# Binder Mutants Against a Pyridoxamine 5'-Phosphate Oxidase Family Protein

The target is a pyridoxamine 5'-phosphate oxidase family protein from Nitrososphaerota, possibly one domain of it.

Target sequence: MKGSNKQVKFTKKEVSFLIENEVCRVATSHNDIPHIVPVNYIHENDFLYFATDYNTKKYKNLEKNKRIAVIIDVYNSSLNNKAVVIQGTADLVETGEEFKRLYKIFERKFEWVRNDPWRGGEAPFVKVQSGNKVSWGLEDS

Starting binder: MTLREKLMRLAAQAAKKQGMTLREFLKANSPLGDLIEKAKADDVTDEDLENLLENGDFSRGDFSSSYGLTSKIVRQLKREWREVKQ

This is the structural model for those sequences.
């Protein structure tokens, strides 16, 4: 019997929520020192992706520790607060066909890409594979 | 040239390249505009500004403004500042 499949599938409501939003908060750590910042992301085929730079705290943390946590949330103080919380691992996409594909998606979606273009090898995308997830508030009325 | 002066120069150069006034450019790149406003205070040192830049961890993919040039300018600023300190 083969071991369990580790790939997490998001529900349709989770995917809709992830697609409707553009900002997540990514948590990384090294030596038990946590770091968290917001980034633009995309969702594709149950992976999340964001761009970064090599000379950053988040990259240096991920270089030493591939564990990552991610939250996407919408706060409404009076009503339905929404969130998707993810724990997973990060891989880098630095060059090649996967980089070129992601670059076109980011370039189409985000103006900052068009204003500050780059090529494979200059800065990485981070690919987040979700290991655990939980969500709430995603039931539409 | 202080770190503040380099930041101001790089922001002005970027605004000109985009065909914008500095004021328009900073509004379109709000983390950069906020950094510049903080840097104008008389009591902000180069070390204070370095700490602000480190804590912000600006990179490609941050959710800054619609123009998104904060990380480019910060990358260039960090390169130039490292050379001055050495």
């Amino acid at each position: 019997m083969k071991g369990s499949n580790k790939q997490v599938k998001f529900t349709k409501k989770e995917v809709s929520f992830l697609i409707e939003n553009e900002v997540c908060r990514v948590a990384t750590s090294h030596n038990d020192i946590p770091h968290i910042v917001p980034v633009n992301y995309i969702h594709e085929n149950d992976f999340l992706y964001f761009a970064t730079d090599y000379n950053t705290k988040k990259y240096k943390n991920l270089e030493k520790n591939k564990r990552i946590a991610v939250i996407i949330d919408v706060y409404n103080s009076s009503l339905n607060n929404k969130a998707v919380v993810i724990q997973g691992t990060a891989d880098l996409v630095e060059t090649g066909e996967e980089f070129k594909r992601l670059y076109k998606i980011f370039e189409r979606k985000f103006e900052w890409v068009r204003n500050d273009p780059w090529r494979g090898g200059e800065a990485p995308f981070v690919k987040v594979q979700s290991g655990n997830k939980v969500s709430w508030g995603l039931e539409d009325s | 040239m202080t770190l503040r002066e380099k930041l101001m120069r790089l922001a002005a150069q970027a605004a000109k390249k985009q065909g914008m006034t500095l004021r328009e450019f900073l509004k379109a790149n709000s983390p950069l505009g906020d950094l510049i406003e903080k840097a104008k205070a008389d009591d902000v040192t180069d070390e204070d500004l370095e700490n602000l830049l480190e804590n912000g961890d600006f990179s490609r993919g941050d959710f800054s403004s619609s123009y998104g040039l904060t990380s480019k300018i910060v990358r260039q600023l960090k390169r130039e500042w490292r050379e001055v300190k050495q």

Every structure here is a computed model, and whether a mutation helps or hurts binding is likewise a computer prediction that no measurement has confirmed.

## R60→K

Q: Binder residue R60 sits in a loop, and this mutant swaps it for lysine, keeping the positive charge. How does it compare with the starting design?

A: Predicted affinity falls, so R60 stays. The arginine's backbone H-bonds to target D53, while its side chain forms a salt bridge with D53 and packs against W118 and A123. K60 keeps all of this and adds W112, so the contact pattern alone does not account for the loss. One possible reason is that lysine lacks arginine's broad, flat charged group.

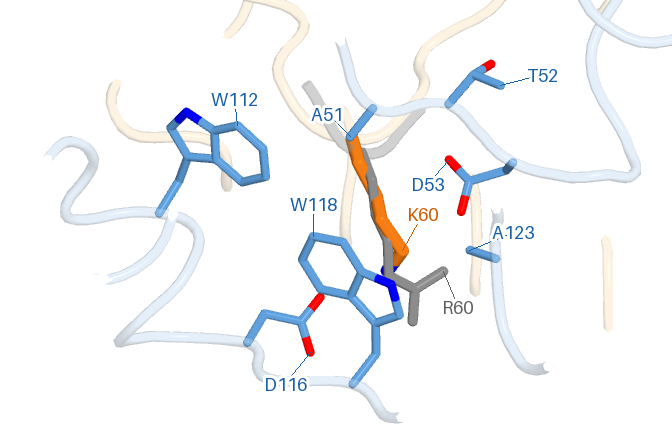
R60→K on the binder, with the old side chain in gray, the new one in orange and target residues including D53, W112 and W118 in blue. In every panel, a dashed line is a polar contact in that particular model; the description keeps to bonds found in a majority of the models.

## D57→E

Q: D57 is another loop residue of the binder. Glutamate has the same charge but is one carbon longer. What does that extra length do?

A: The predicted effect is strongly negative, and D57 is kept. The aspartate is busy: its side chain makes a salt bridge with target K58 and H-bonds to the backbone of K57 and K58, and it also packs against H35, T56 and K57. With E57 the model no longer places the binder reliably. Since the charge is unchanged, the added length is the likely problem.

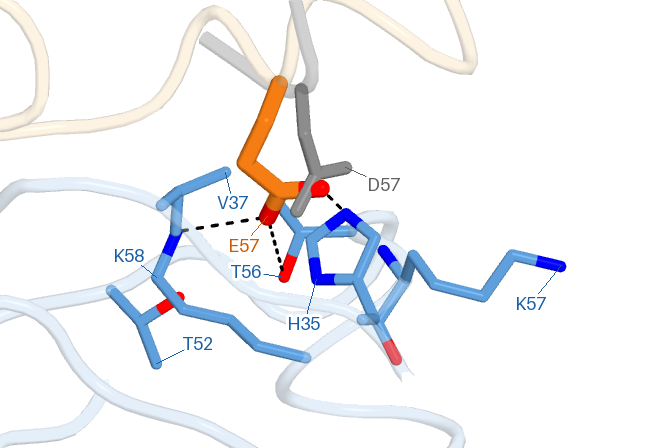
D57→E on the binder, shown with target residues H35, V37, T52, T56, K57 and K58.

## F63→V

Q: F63 lies in the same binder loop. This mutant trades its large aromatic ring for a small, branched, greasy side chain. Does it rank higher or lower?

A: It ranks higher and becomes the best design so far. F63 rests on target V23 and P38. V63 still covers both, reaches V39 as well, and gains a backbone-backbone H-bond with P38. A compact hydrophobic side chain probably suits this patch of valines and proline better than a bulky ring.

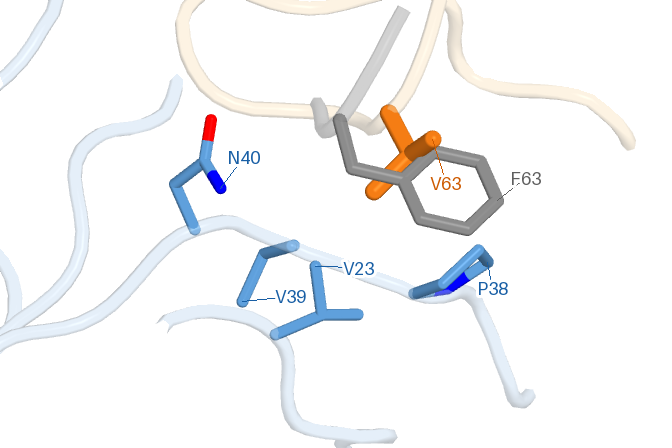
F63→V on the binder, shown with target residues V23, P38, V39 and N40.

## G56→V and S59→Y

Q: This mutant carries two mutations, G56→V at a helix position and S59→Y in the loop that follows. Both add bulk. What happens to predicted binding?

A: It is far weaker, and neither mutation is carried forward. G56 only grazes target V37, whereas S59 packs against T52 and D53 and H-bonds to K58. In the mutant, neither new residue has a dependable modelled position. Crowding is a plausible cause, but the pair cannot show which mutation is responsible.

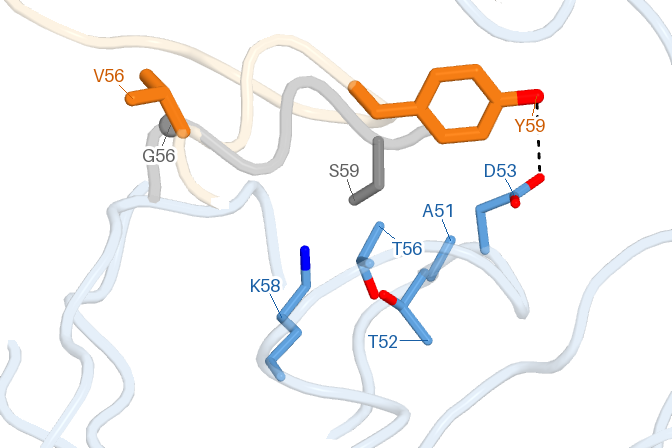
G56→V and S59→Y on the binder, shown with target residues A51, T52, D53, T56 and K58.

## E54→D and R60→Q

Q: Here E54, on a binder helix, becomes the shorter aspartate, while loop residue R60 becomes glutamine, which is polar but uncharged. Does the pair outperform the best design so far?

A: No, it underperforms badly in silico, and both original residues remain. E54 packs against target K57 and forms a salt bridge with target K60; R60 forms its salt bridge with D53. The mutant's interface is not modelled with confidence. Glutamine cannot replace arginine's charge beside D53, which may matter, though this mutant alone cannot separate the two mutations.

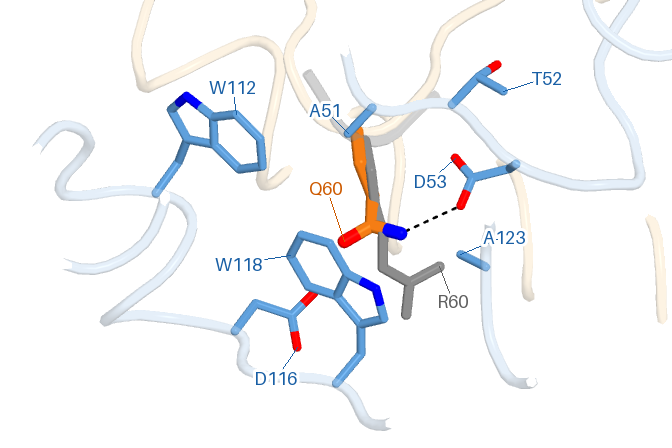
R60→Q on the binder, shown with target residues A51, T52, D53, W112, D116, W118 and A123.

## S71→N

Q: S71 is on the binder's last helix, near the edge of the contact area. What does a slightly larger polar side chain do there?

A: Predicted affinity drops sharply, so the serine stays. S71 makes only slight contact with target D116, and N71 has no lasting contact at all. Elsewhere, E54 loses its packing against K57. These small changes do not explain so large a loss.

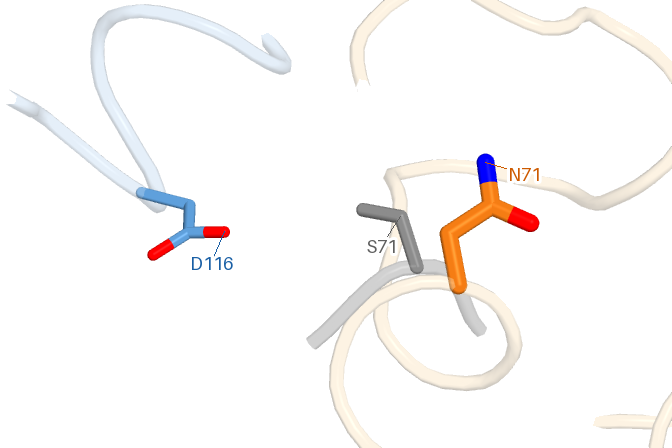
S71→N on the binder, shown with target residue D116.

## E54→D

Q: E54→D now appears by itself, with R60 left intact. The charge is the same and the side chain shorter. Is predicted binding stronger or weaker?

A: It is stronger, and D54 joins the best design so far. The contacts do not show why: D54 still packs against target K57 but gives up the salt bridge with target K60. The comparison is useful all the same. Since E54→D is favorable alone, the earlier collapse of the pair points to R60→Q.

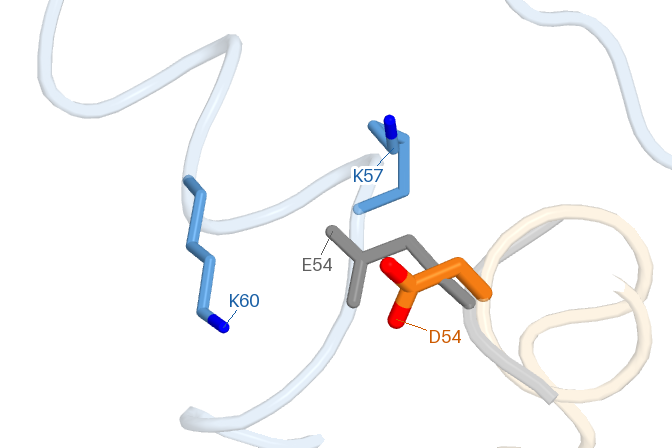
E54→D on the binder, shown with target residues K57 and K60.

## V63→R and K78→R

Q: One mutation puts a long, charged arginine at loop position 63; the other exchanges lysine for arginine at K78 on the last helix. How does the mutant rank?

A: Far lower, and V63 and K78 both stay. V63 packs against target V23, P38 and V39, and K78's side chain H-bonds to the backbone of N55. Neither arginine is placed reliably. A charged side chain is a poor match for the hydrophobic patch under position 63, a likely reason, although K78→R could contribute.

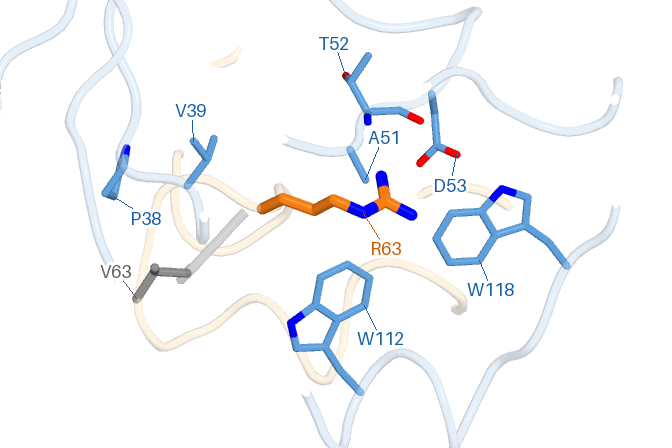
V63→R on the binder, laid onto the earlier design's pose, with target residues P38, V39, A51, T52, D53, W112 and W118.

## S66→Q

Q: S66, in a binder loop, becomes glutamine, which is longer and still polar. Does the extra reach change the ranking?

A: Hardly: predicted affinity is about level, and the best design so far keeps its serine. S66 packs against target W112. Q66 does the same and adds an H-bond to N40, yet that new contact brings no clear predicted gain.

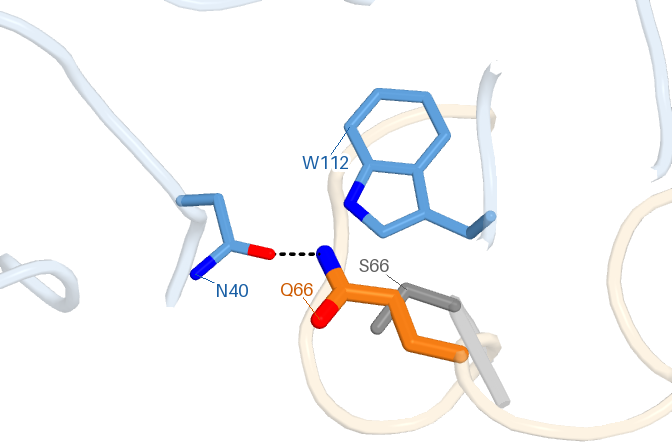
S66→Q on the binder, shown with target residues N40 and W112.

## S59→H and D62→V

Q: Two loop residues change together: S59 to the larger, ring-bearing histidine, and D62 to uncharged valine. What is the predicted effect?

A: It is strongly negative, and both mutations are dropped. S59 H-bonds to target T52 and K58 and packs against T52 and D53, while D62 forms a salt bridge with K58. The mutant has no trustworthy pose. Lost polar contacts around K58 may be to blame, but the two mutations cannot be told apart.

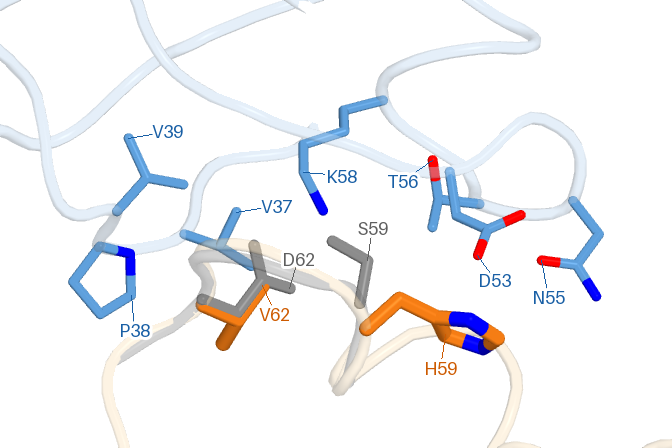
S59→H and D62→V on the binder, shown with target residues V37, P38, V39, D53, N55, T56 and K58.

## R60→K and L69→F

Q: Lysine returns at position 60, this time with L69→F in a nearby binder loop. Does the company of a larger aromatic residue alter the result?

A: The mutant ranks far lower than the best design so far, which is unchanged. K60 again keeps its bonds to target D53, and neither L69 nor F69 holds a steady contact. The losses are elsewhere: S59's H-bond to T52, V63's backbone H-bond with P38, and S66's packing on W112. R60→K was already unfavorable alone; what F69 adds is unclear.

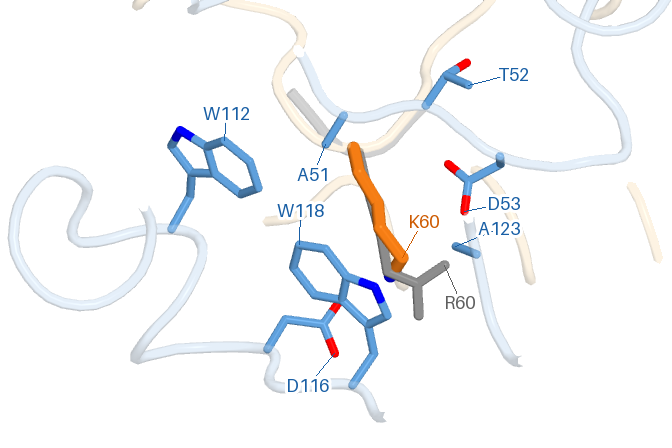
R60→K on the binder, shown with target residues A51, T52, D53, W112, D116, W118 and A123.

## S66→Y and R75→A

Q: S66, in the loop, becomes a bulky tyrosine, and R75, on the last helix, is cut back to alanine. Does the mutant hold up?

A: It does not; predicted binding is far weaker, and S66 and R75 remain. R75 forms salt bridges with target D53 and D116, and A75 forms none. Y66 also loses the serine's contact with W112. Removing a positive charge beside two aspartates is a likely cost, though Y66 may share the blame.

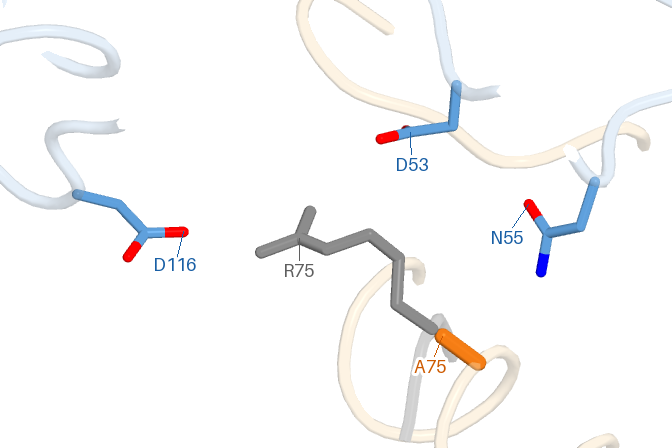
R75→A on the binder, shown with target residues D53, N55 and D116.

## D42→P and N55→L

Q: D42 is in a loop away from the target, and N55 is on the helix beside it. They become proline and leucine. Where does this mutant rank?

A: It outperforms the best design so far in silico and replaces it. Position 42 touches nothing on the target before or after. The backbone of residue 55 H-bonds to target H35 in both versions, and D54's backbone now does so too. The contacts do not reveal which mutation helps.

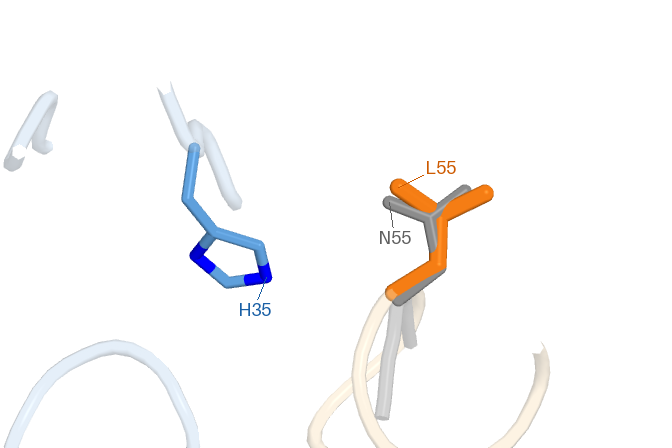
N55→L on the binder, shown with target residue H35.

## D62→S and S65→G

Q: Two more loop positions shrink: D62 loses its charge to become serine, and S65 loses its side chain to become glycine. Is the effect positive or negative?

A: Positive: predicted affinity rises, and both mutations are carried forward. This is surprising on contacts alone, because D62's salt bridge with target K58 and S65's packing on W112 both disappear. S62 merely brushes P38 and V39. D57 shifts from H35 and T56 toward V37 while keeping its salt bridge with K58. The gain belongs to the pair, and its cause is unresolved.

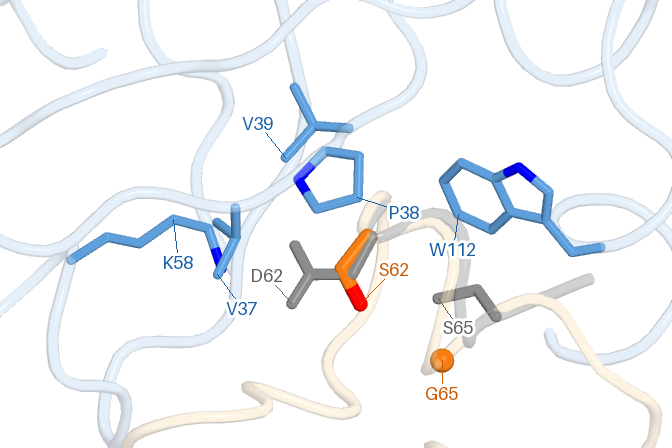
D62→S and S65→G on the binder, shown with target residues V37, P38, V39, K58 and W112.

## G61→M and R82→H

Q: G61, in the central loop, gains a long methionine side chain, while R82 on the last helix becomes histidine. Can the interface accommodate them?

A: Apparently not, as the mutant ranks far lower and is set aside. G61 shares a backbone-backbone H-bond with target N40; M61 loses it and only skims V39, N40 and W112. R82's slight contact with N55 also goes. Bulk at the glycine probably disturbs the loop, but R82→H is not ruled out.

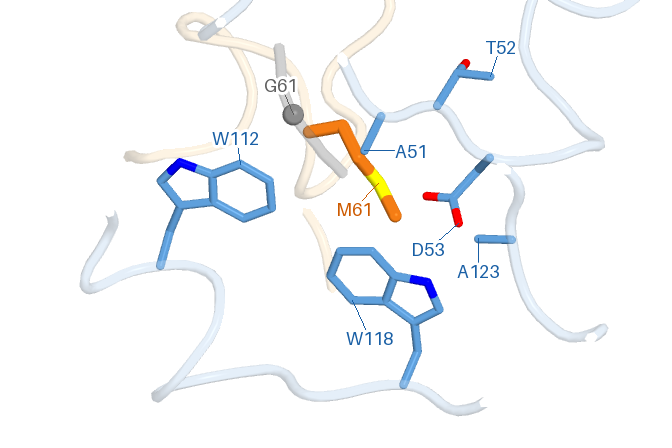
G61→M on the binder, shown with target residues A51, T52, D53, W112, W118 and A123.

## S59→D

Q: S59 is now changed alone, to a negatively charged aspartate. Which matters more, the lysine or the aspartate nearby on the target?

A: Predicted affinity falls, and serine stays. D59 gains a salt bridge with target K58 and more contacts with T52, D53 and T56, but its negative charge also lies close to D53. Repulsion between the two may outweigh the gains.

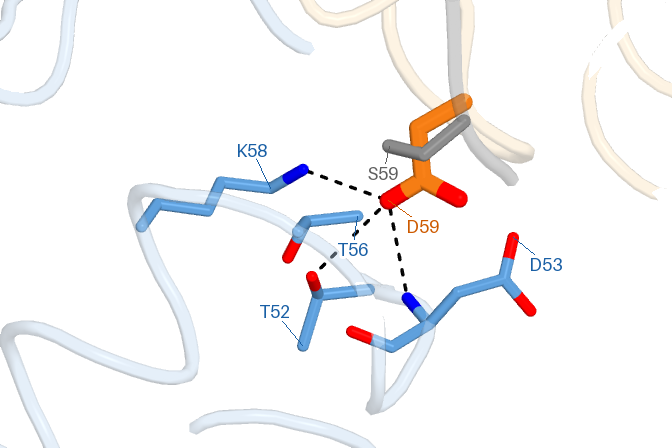
S59→D on the binder, shown with target residues T52, D53, T56 and K58.

## D57→Y and G61→V

Q: This mutant replaces D57 with a large aromatic residue and G61 with a branched one, both in the central loop. How does it fare?

A: Its predicted binding is much weaker, so D57 and G61 are retained. D57's salt bridge with target K58 and G61's backbone H-bond with N40 are both at stake, and neither new residue is placed with confidence. Lost charge and added bulk are both plausible causes, and the pair does not separate them.

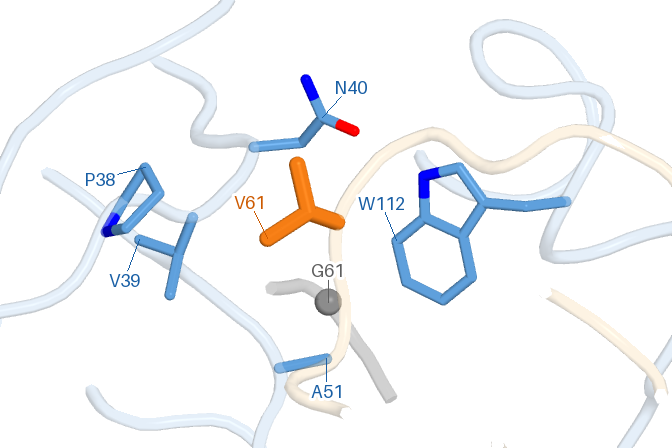
G61→V on the binder, shown with target residues P38, V39, N40, A51 and W112.

## The overall best design

The best design overall is the one carrying F63→V, E54→D, D42→P, N55→L, D62→S and S65→G. It ranks far higher than the start, and its interface is modelled with confidence.

Final binder: MTLREKLMRLAAQAAKKQGMTLREFLKANSPLGDLIEKAKAPDVTDEDLENLLDLGDFSRGSVSGSYGLTSKIVRQLKREWREVKQ

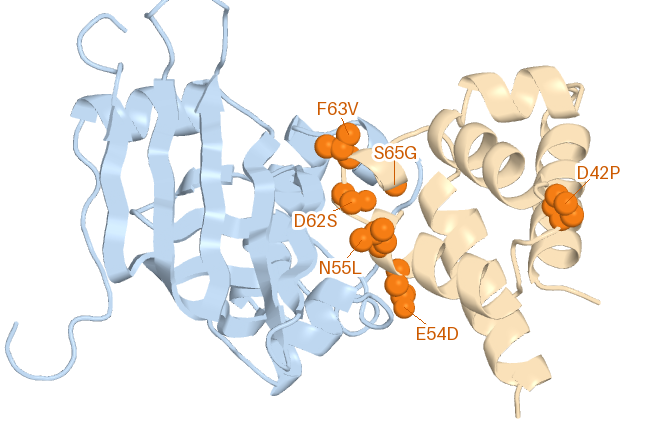
The whole final complex, with the target in pale blue, the binder in pale orange and the side chains that differ from the start as orange spheres.

## What this target wants from a binder

The predictions favor a loop, binder residues 57 to 66, backed by the last helix. At 57 they favor aspartate, a short negative side chain facing target K58; glutamate alone is heavily penalized. At 59 they favor small, neutral serine: aspartate alone ranks lower, and tyrosine and histidine fail in pairs. At 60 they favor arginine beside D53, since lysine is weaker and glutamine appears worse still.

Glycine looks best at 61, where it pairs with N40, although both bulkier replacements were tested alongside other mutations. Position 63 wants a compact hydrophobic residue against V23 and P38: valine outranks phenylalanine, and arginine fails in a pair. On the last helix, R75 faces D53 and D116, and a positive charge there seems worth keeping, though its removal was never tested alone.

Other positions teach caution. S66 tolerates glutamine, aspartate is preferred at 54, and S71→N is costly for reasons the contacts do not show. The predictions advise against bulk in the tight loop, negative charge near D53 and charge on the hydrophobic patch. They also warn against counting contacts: D62→S with S65→G loses several and still ranks higher.